# Tuning a minibinder for an ArsR-type protein

The target was an HTH arsR-type domain-containing protein.

Target sequence: MVNHQERLNRTFAALVDPTRRAILARLEREDGASISALAAPFAIKLPAVMKHLDVLDEAGLITRSKQGRVVTVRLSPKPMKEAMEWFRRYERFWTASLDRLAAYVEREEREARKKPR

Starting binder: SKKLSLEEFEKLLTEVVELLMEEGGVDPEEVKLIEAMLALMYFLGIGNVKKVVSKVKKIAKSKNLTKEEKRELIKEVFEAILNQ

A model of the two together, with the target as the first chain:
């Protein structure tokens, strides 16, 4: 059974690159795009685009299909939906942790202002 | 629906990443976790990216915490998600 944490880590790794984020944003807007169409805006070589697509594919965020010579890339909705369901379960906890941390920092700043210097 | 364009998101992300590294003591490998989490929020349309960025910036800009303390506090928030 694939570890839930391992799947999330692969998604995280895929999202830490601005080129991959731009690819995903385009695929979210469009129902499929050819590899050449995805490469055009980035002015990068096709092998570099393929490397990005391999990372996204390994994370389960895209699918690729071939019809003739054209490879079409699409956003894979199921892994994104699974990540959304996981994130919603934990949103309250990590949001509350961040709120507590920000409040702690603000309290420390108020206490520092009370100290003579 | 998304509240931010990709361009607005990338600008906010760059600002917070630079601040975290410069003022918060977070190294490039640690900042990748924060980057991934903010990107996940953005693409899924979950939470409020602007609010999270604002709170992380407040922690990073604290004058009463050492860089080590800031780094540990920021790590605790984001690493808790990975350990669920």
């Amino acid at each position: 059974m694939v570890n839930h944490q391992e799947r999330l880590n692969r998604t995280f790794a895929a999202l830490v690159d601005p080129t991959r984020r731009a690819i995903l944003a385009r695929l979210e807007r469009e129902d499929g795009a050819s590899i050449s169409a995805l490469a055009a805006p980035f002015a990068i070589k096709l092998p570099a685009v393929m490397k990005h697509l391999d990372v996204l594919d390994e994370a389960g965020l895209i699918t690729r299909s071939k019809q003739g010579r054209v490879v079409t890339v699409r956003l894979s909705p199921k892994p994104m939906k699974e990540a959304m369901e996981w994130f919603r379960r934990y949103e309250r906890f990590w949001t509350a942790s961040l709120d507590r941390l920000a409040a702690y920092v603000e309290r420390e700043e108020r206490e520092a202002r009370k100290k003579p210097r | 629906s998304k509240k931010l364009s990709l361009e607005e998101f990338e600008k906010l992300l760059t600002e917070v990443v630079e601040l975290l590294m410069e003022e918060g003591g977070v190294d490039p490998e640690e900042v990748k976790l924060i980057e991934a989490m903010l990107a996940l929020m953005y693409f899924l349309g979950i939470g409020n990216v602007k609010k999270v960025v604002s709170k992380v910036k407040k922690i990073a800009k604290s004058k009463n915490l050492t860089k080590e303390e800031k780094r540990e506090l920021i790590k605790e928030v984001f690493e808790a998600i990975l350990n669920q």

Every structure and outcome here was predicted by computer, and none was measured in a lab.

## 1. E10P

Glu10, in the binder's first helix, formed a salt bridge with the target's Arg21. Replacing it with proline sharply decreased predicted affinity, and the starting binder remained the parent. No reliable binding arrangement emerged. Proline removes the charge and disrupts helical hydrogen bonding, so either could have been responsible.

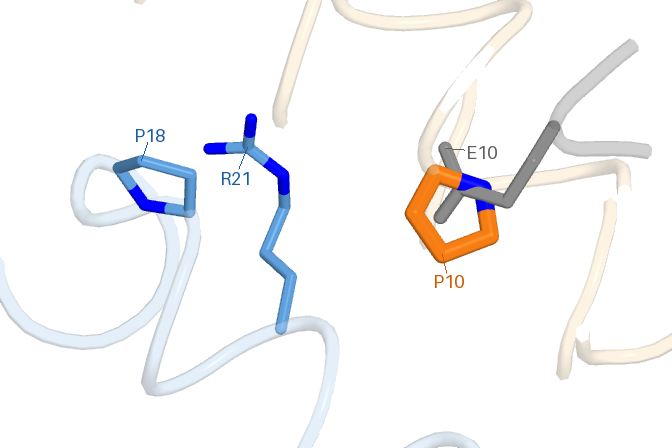
E10P near target Pro18 and Arg21, with the old side chain gray, the new one orange and target residues blue. In every panel, a dashed line is a polar contact in that particular model; the discussion ignores those that don't recur across predictions.

## 2. F9I and F43Q

The binder's Phe9 only grazed target Arg21, while Phe43, in its second helix, rested against target Leu15, Arg21, Leu24 and Ala25. The double replacement badly underperformed in silico and could not be placed with confidence. Putting polar glutamine into a largely hydrophobic patch was the likelier problem, although neither change was tried alone.

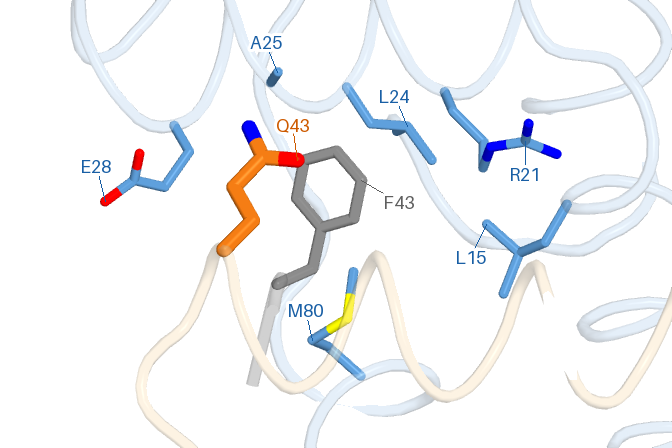
F43Q among target Leu15, Arg21, Leu24, Ala25, Glu28 and Met80.

## 3. A39W

Ala39, in the binder's second helix, set its methyl group against target Leu15. Tryptophan here was computed to be highly unfavorable. Its ring lay on target Arg21, and the binder shifted, losing contacts with target Val16, Arg88 and Trp94. There was probably too little room beside Leu15 for so large a side chain.

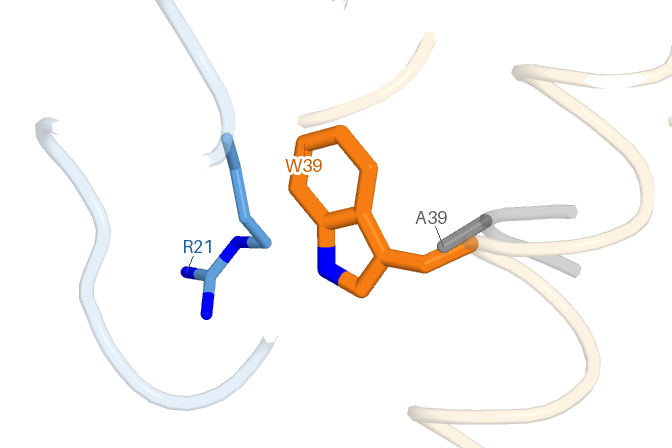
A39W beside target Arg21, with the old binder overlaid on the new pose.

## 4. F43Y and I46K

This design added a hydroxyl to the binder's Phe43, beside target Leu15 and Leu24, and replaced Ile46, a loop residue touching target Met84, Phe87, Arg88 and Glu91. The predicted effect was strongly negative. Tyr43 traded target Leu15 and Arg21 for Glu28, Leu75 and Met80, while Lys46 brought a positive charge near target Arg88. Both the displaced ring and charge repulsion may have contributed.

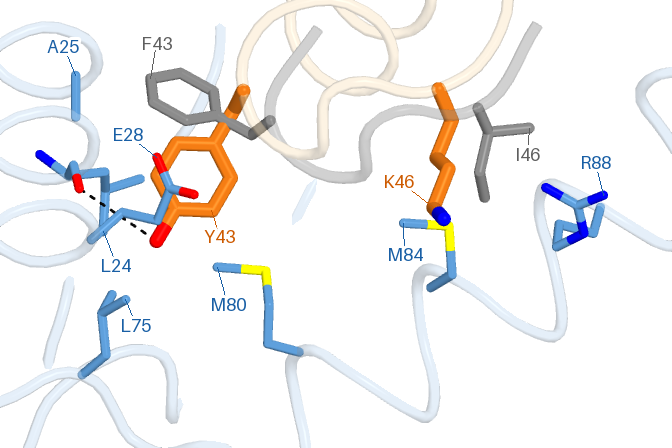
F43Y and I46K with target Leu24, Ala25, Glu28, Leu75, Met80, Met84 and Arg88.

## 5. F9Y

Phe9, in the binder's first helix, had only glancing contact with target Arg21. With tyrosine in its place, predicted affinity decreased. The new ring touched Arg21 just as lightly, and the binder's Phe43 gained target Met80, so the contacts did not explain the loss.

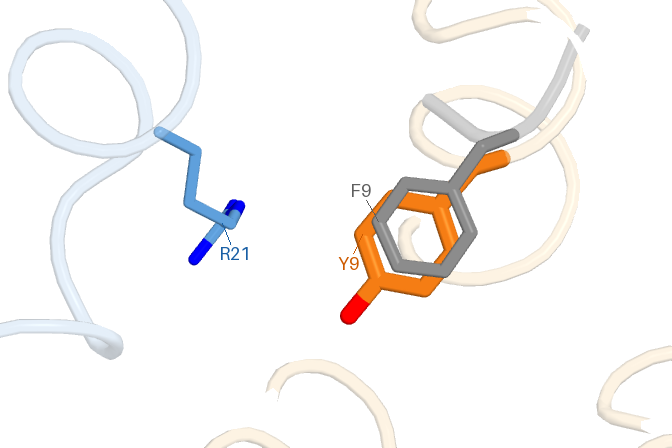
F9Y next to target Arg21.

## 6. E10D and M37S

The binder's Glu10 paired with target Arg21, and its Met37, in the second helix, lay against target Phe12 and Phe87. Shortening both was computed to be unfavorable. Asp10 kept the salt bridge, but Ser37 hardly reached Phe87, and the binder's Ala39 and Ile46 lost hydrophobic contacts too. Poorer packing seemed the most plausible cause.

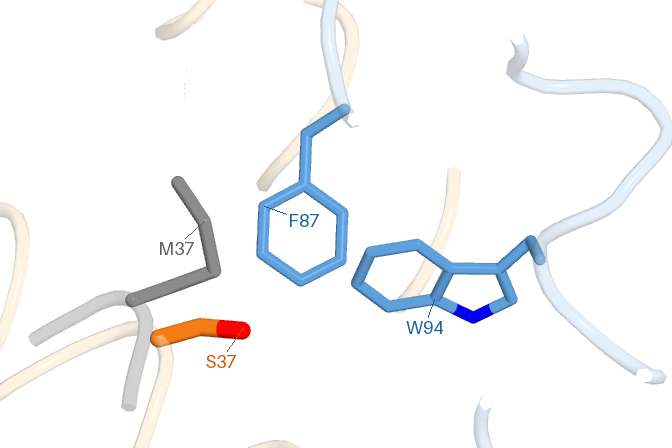
M37S with target Phe87 and Trp94, the old binder overlaid on the new pose.

## 7. I46T and S62V

Two binder loop residues changed: Ile46, which leaned on target Met84, Phe87, Arg88 and Glu91, and Ser62, which brushed target Val105 and Glu109. This design outperformed the parent in silico and took its place.

Thr46 made only light contact, while Val62 settled against target Val105. The binder's Leu40 gained target Met80 and Ala83, and its Phe43 also reached Met80, although contacts with target Phe12, Leu98 and Glu108 were lost. A smaller residue at 46 may have let the second helix seat better, but the valine could also have helped.

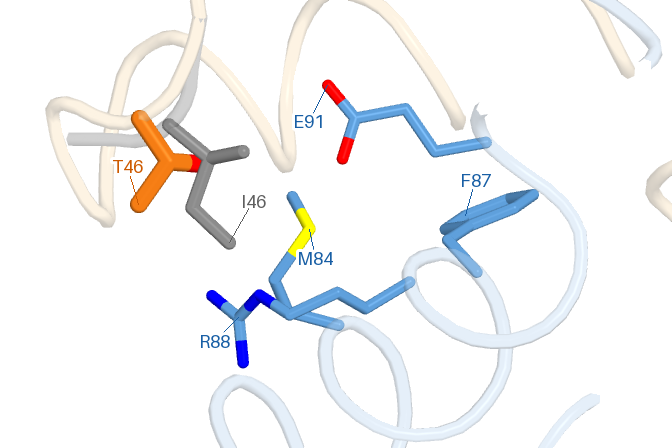
I46T near target Met84, Phe87, Arg88 and Glu91.

## 8. F9A and I59L

In the new parent, Phe9 still skimmed target Arg21, and Ile59, in the third helix, touched target Leu101. Predicted affinity decreased steeply with these replacements, and no dependable complex was found. Since Phe9 did little at the interface, its ring may have supported the binder's own fold, though an effect of Leu59 could not be excluded.

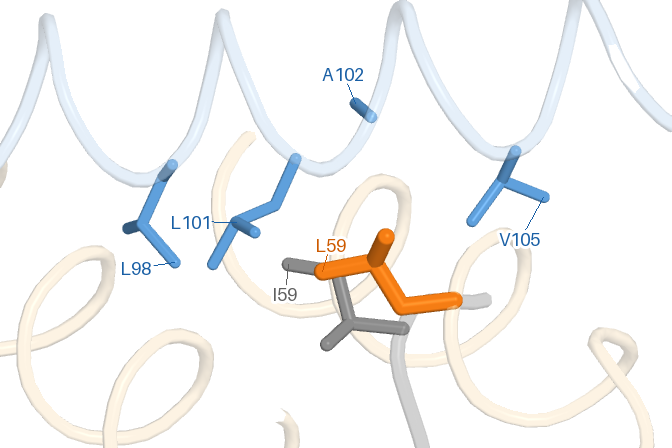
I59L with target Leu98, Leu101, Ala102 and Val105.

## 9. E35R and K58E

Glu35, in the binder's second helix, touched target Val16 and formed a salt bridge with Arg21. The binder's Lys58 lay at the fringe of target Val105 and Glu106. Reversing both charges had a negative predicted effect. Neither new residue held a consistent contact, and the likeliest cost was losing an acidic partner for Arg21.

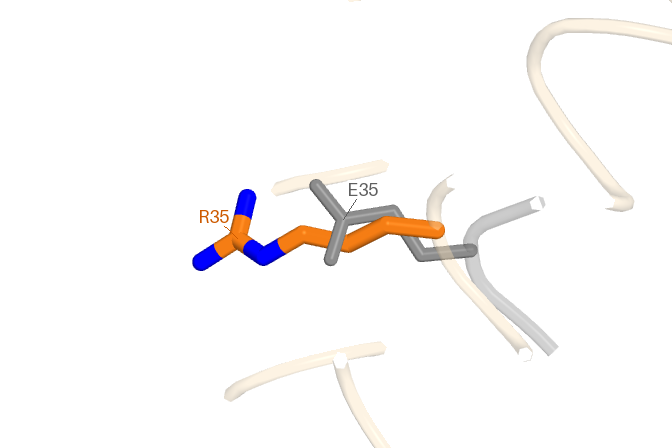
E35R, with the old binder overlaid on the new pose.

## 10. N64R and I81A

The binder's loop residue Asn64 lightly touched target Tyr104 and Glu108, while Ile81, in its fourth helix, pressed on target Phe87 and Trp94. Predicted affinity increased, and both replacements were carried forward.

Neither new side chain engaged the target steadily. Instead the binder moved, bringing its Lys75 onto target Trp94 and its Glu79 near the similarly charged target Glu91. Removing bulk at 81 might have allowed a better overall fit, but the contacts gave no clear explanation.

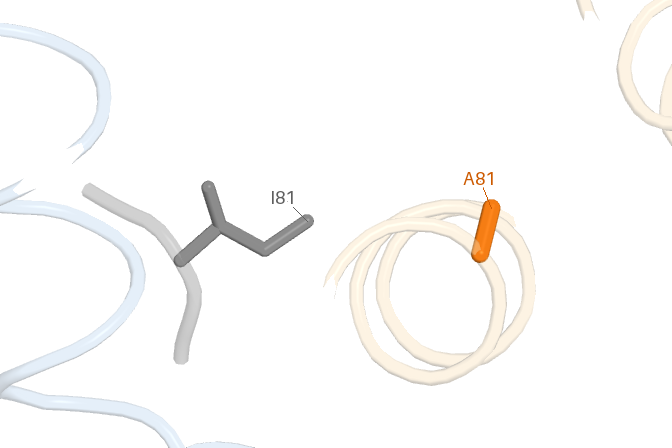
I81A, with the old binder superimposed on the new pose.

## 11. K55L

Lys55, in the binder's third helix, had no lasting target contact in this parent. The leucine version underperformed in silico. Leu55 reached target Leu98, Leu101 and Ala102, and the binder's Arg64 gained a salt bridge with target Glu108, but the binder shifted and its Lys75 left target Trp94. The new contacts may have drawn it into a poorer orientation.

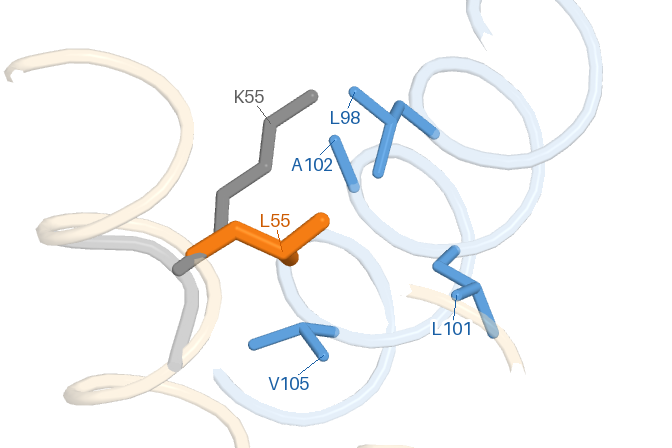
K55L with target Leu98, Leu101, Ala102 and Val105, the old binder overlaid on the new pose.

## 12. L40F and E72I

Leu40, in the binder's second helix, nestled among target Leu15, Met80 and Ala83. Glu72, in its fourth, grazed target Ser97, Leu98 and Leu101. The pair of replacements was computed to be very unfavorable, leaving the binder's placement uncertain. A rigid phenyl ring probably overfilled the space that leucine occupied, though Ile72 may have shared the blame.

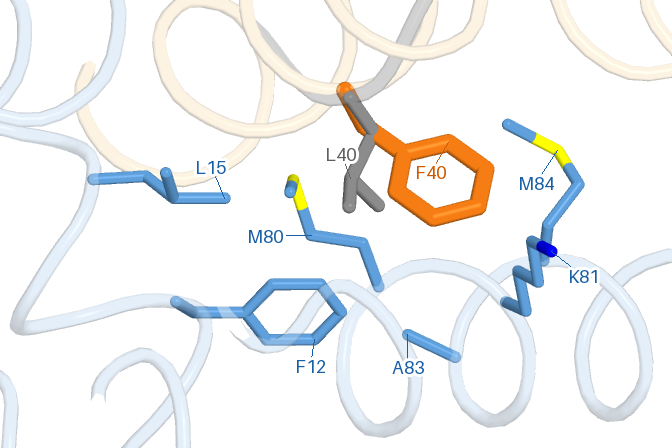
L40F among target Phe12, Leu15, Met80, Lys81, Ala83 and Met84.

## 13. F43M and E76W

The binder's Phe43 now spanned target Leu15, Arg21, Leu24, Ala25 and Met80, and its Glu76, in the fourth helix, touched target Leu98. Together the replacements decreased predicted affinity. Met43 retained only Leu24 and Met80. Trp76 met target Trp94, while the binder's Lys75 lost that contact and its Leu82 lost target Phe87. Methionine seemingly could not cover the patch as the flat ring had.

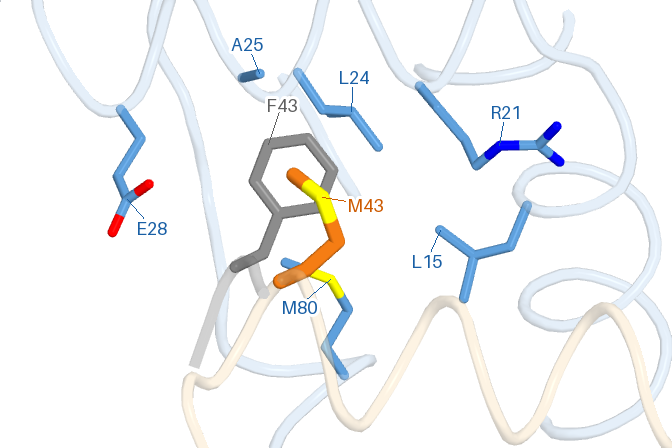
F43M with target Leu15, Arg21, Leu24, Ala25, Glu28 and Met80.

## 14. E69L and E72W

Glu69 and Glu72, in the binder's fourth helix, made only faint contact around target Leu101. Making both hydrophobic left predicted affinity essentially unchanged, so the parent stayed. The binder's Lys75 gained a salt bridge with target Glu91, but neither new side chain found a regular partner, suggesting that both lay outside the interface.

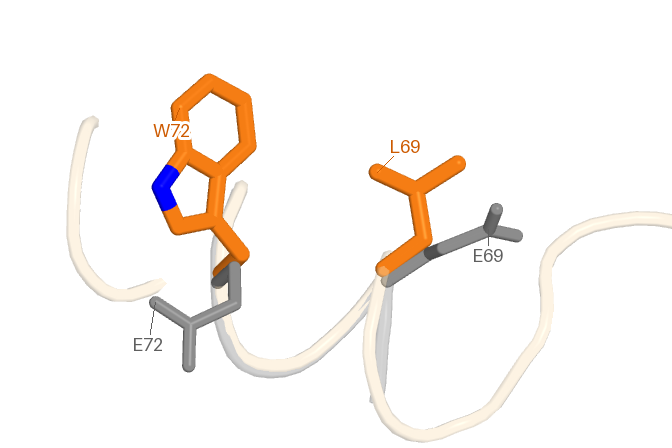
E72W and E69L, with the old binder overlaid on the new pose.

## 15. K75R and E79A

Further along that helix, the binder's Lys75 lay on target Trp94, while its Glu79 sat against target Glu91 and hydrogen-bonded to Thr95. The predicted effect was neutral, and neither replacement was kept. The binder shifted, with Arg75 still on Trp94 and Ala79 out of steady contact. Relief of charge repulsion may have offset the lost hydrogen bond.

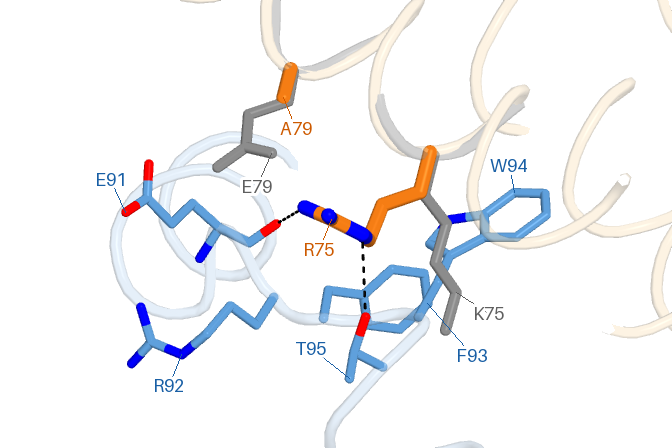
K75R and E79A near target Glu91, Trp94 and Thr95, the old binder overlaid on the new pose.

## 16. L6F

Leu6, in the binder's first helix, covered target Ala22 and Ala25. Phenylalanine was computed to be favorable, and this design became the parent. Phe6 kept both alanines and extended to target Arg21, which the binder's Leu13 now touched as well. The binder's Glu79 also no longer sat close to target Glu91. Small alanines leave a shallow surface, which, together with arginine's long hydrocarbon stem, probably suited a broad ring.

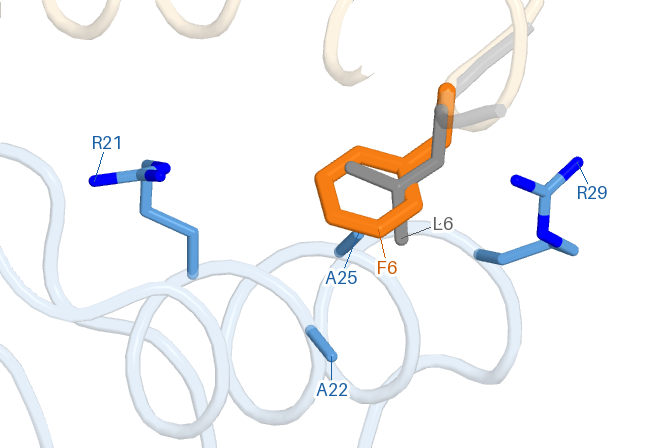
L6F with target Arg21, Ala22, Ala25 and Arg29, the old binder overlaid on the new pose.

## 17. F43Y and N83Y

The binder's Phe43 occupied its patch around target Leu15, Leu24 and Met80, while Asn83, ending the fourth helix, had no stable target partner. With tyrosine at both, the design underperformed by a wide margin in silico.

Yet Tyr43 kept the ring's contacts and hydrogen-bonded to the backbone of target Arg21, and Tyr83 touched target Arg88 and bonded to its backbone. These contacts did not account for the drop. The cost of stripping water from a buried hydroxyl would fit both designs containing Tyr43, but neither isolated it.

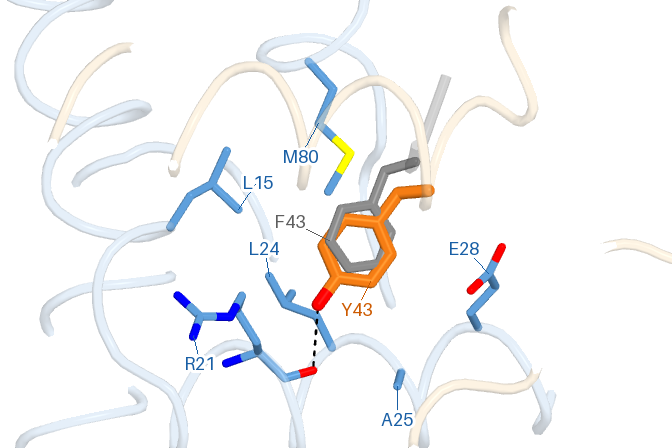
F43Y among target Leu15, Arg21, Leu24, Ala25, Glu28 and Met80.

## 18. F6M and A80S

The binder's Phe6 lay across target Arg21, Ala22 and Ala25, whereas Ala80, in its fourth helix, made no persistent contact. The replacements had a large negative predicted effect. Met6 lost Ala22, and Ser80 stayed off the target. Losing the ring may have mattered, and serine, a poorer helix former than alanine, could have weakened the fold.

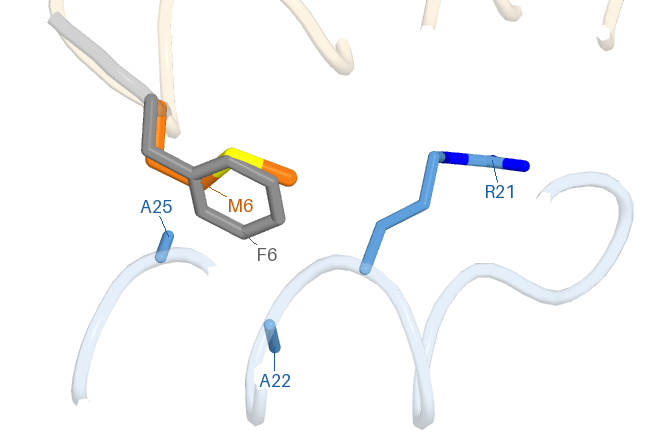
F6M with target Arg21, Ala22 and Ala25, the old binder overlaid on the new pose.

## 19. E76D and E79Q

In the parent's fourth helix, Glu76 just reached target Leu101, and Glu79 brushed target Phe87 and Trp94. The design performed about as well as the parent in silico and was not adopted. Asp76 held no contact and Gln79 only skimmed target Phe87 and Glu91, so both positions were probably peripheral.

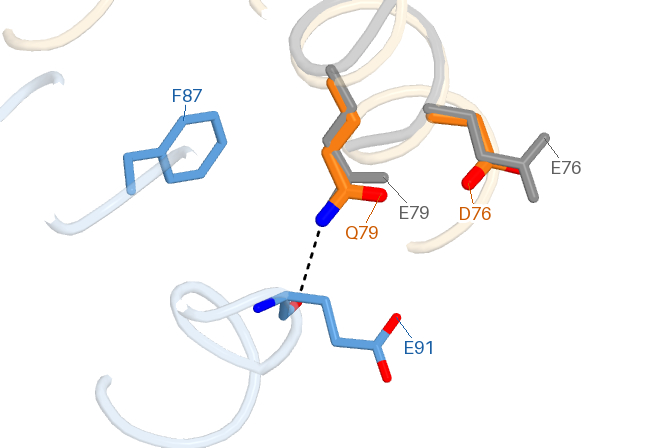
E79Q and E76D with target Phe87 and Glu91, the old binder overlaid on the new pose.

## What this target wants from a binder

The best was design 16, which carried L6F, I46T, S62V, N64R and I81A. It far outperformed the starting binder in silico, and its interface was predicted with confidence.

Final binder: SKKLSFEEFEKLLTEVVELLMEEGGVDPEEVKLIEAMLALMYFLGTGNVKKVVSKVKKIAKVKRLTKEEKRELIKEVFEAALNQ

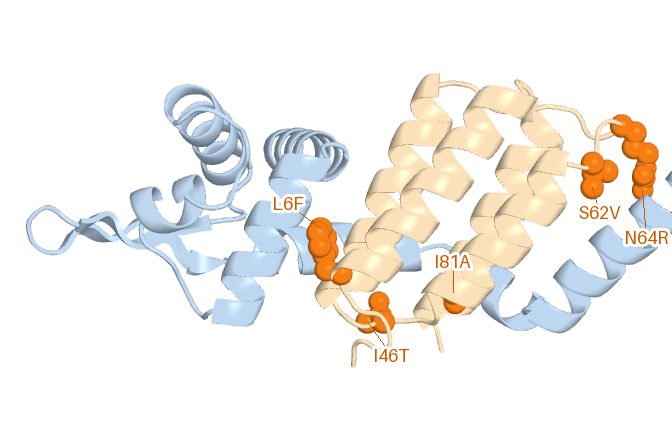
The final complex, with the target pale blue, the binder pale orange and side chains that differ from the start as orange spheres.

The predictions favored a binder built around the hydrophobic face of its second helix. That meant a small Ala39 against target Leu15, an aliphatic Leu40 among target Leu15, Met80, Ala83, Met84 and Phe87, and a plain aromatic Phe43 over target Leu15, Arg21, Leu24, Ala25 and Met80. The binder's Leu33, Ala36, Met37 and Leu44 extended this face across target Phe12, Phe87 and Met84.

Around target Arg21, they favored acidic partners at binder positions 10 and 35, plus phenylalanine at 6 to cover target Ala22 and Ala25. Smaller residues at binder positions 46 and 81 accompanied predicted gains, though each came with a second replacement. Positions 69, 72, 75, 76 and 79 tolerated some changes without predicted benefit.

The predictions argued against proline in the first helix, replacing the binder's Phe9 or Phe43, adding bulk at 39 or 40, shrinking 37 to serine and reversing the charge at 35, with the caution that several of these lessons came from paired replacements. Extra contacts did not reliably raise predicted affinity, and preserving the fit of the second helix appeared to matter more.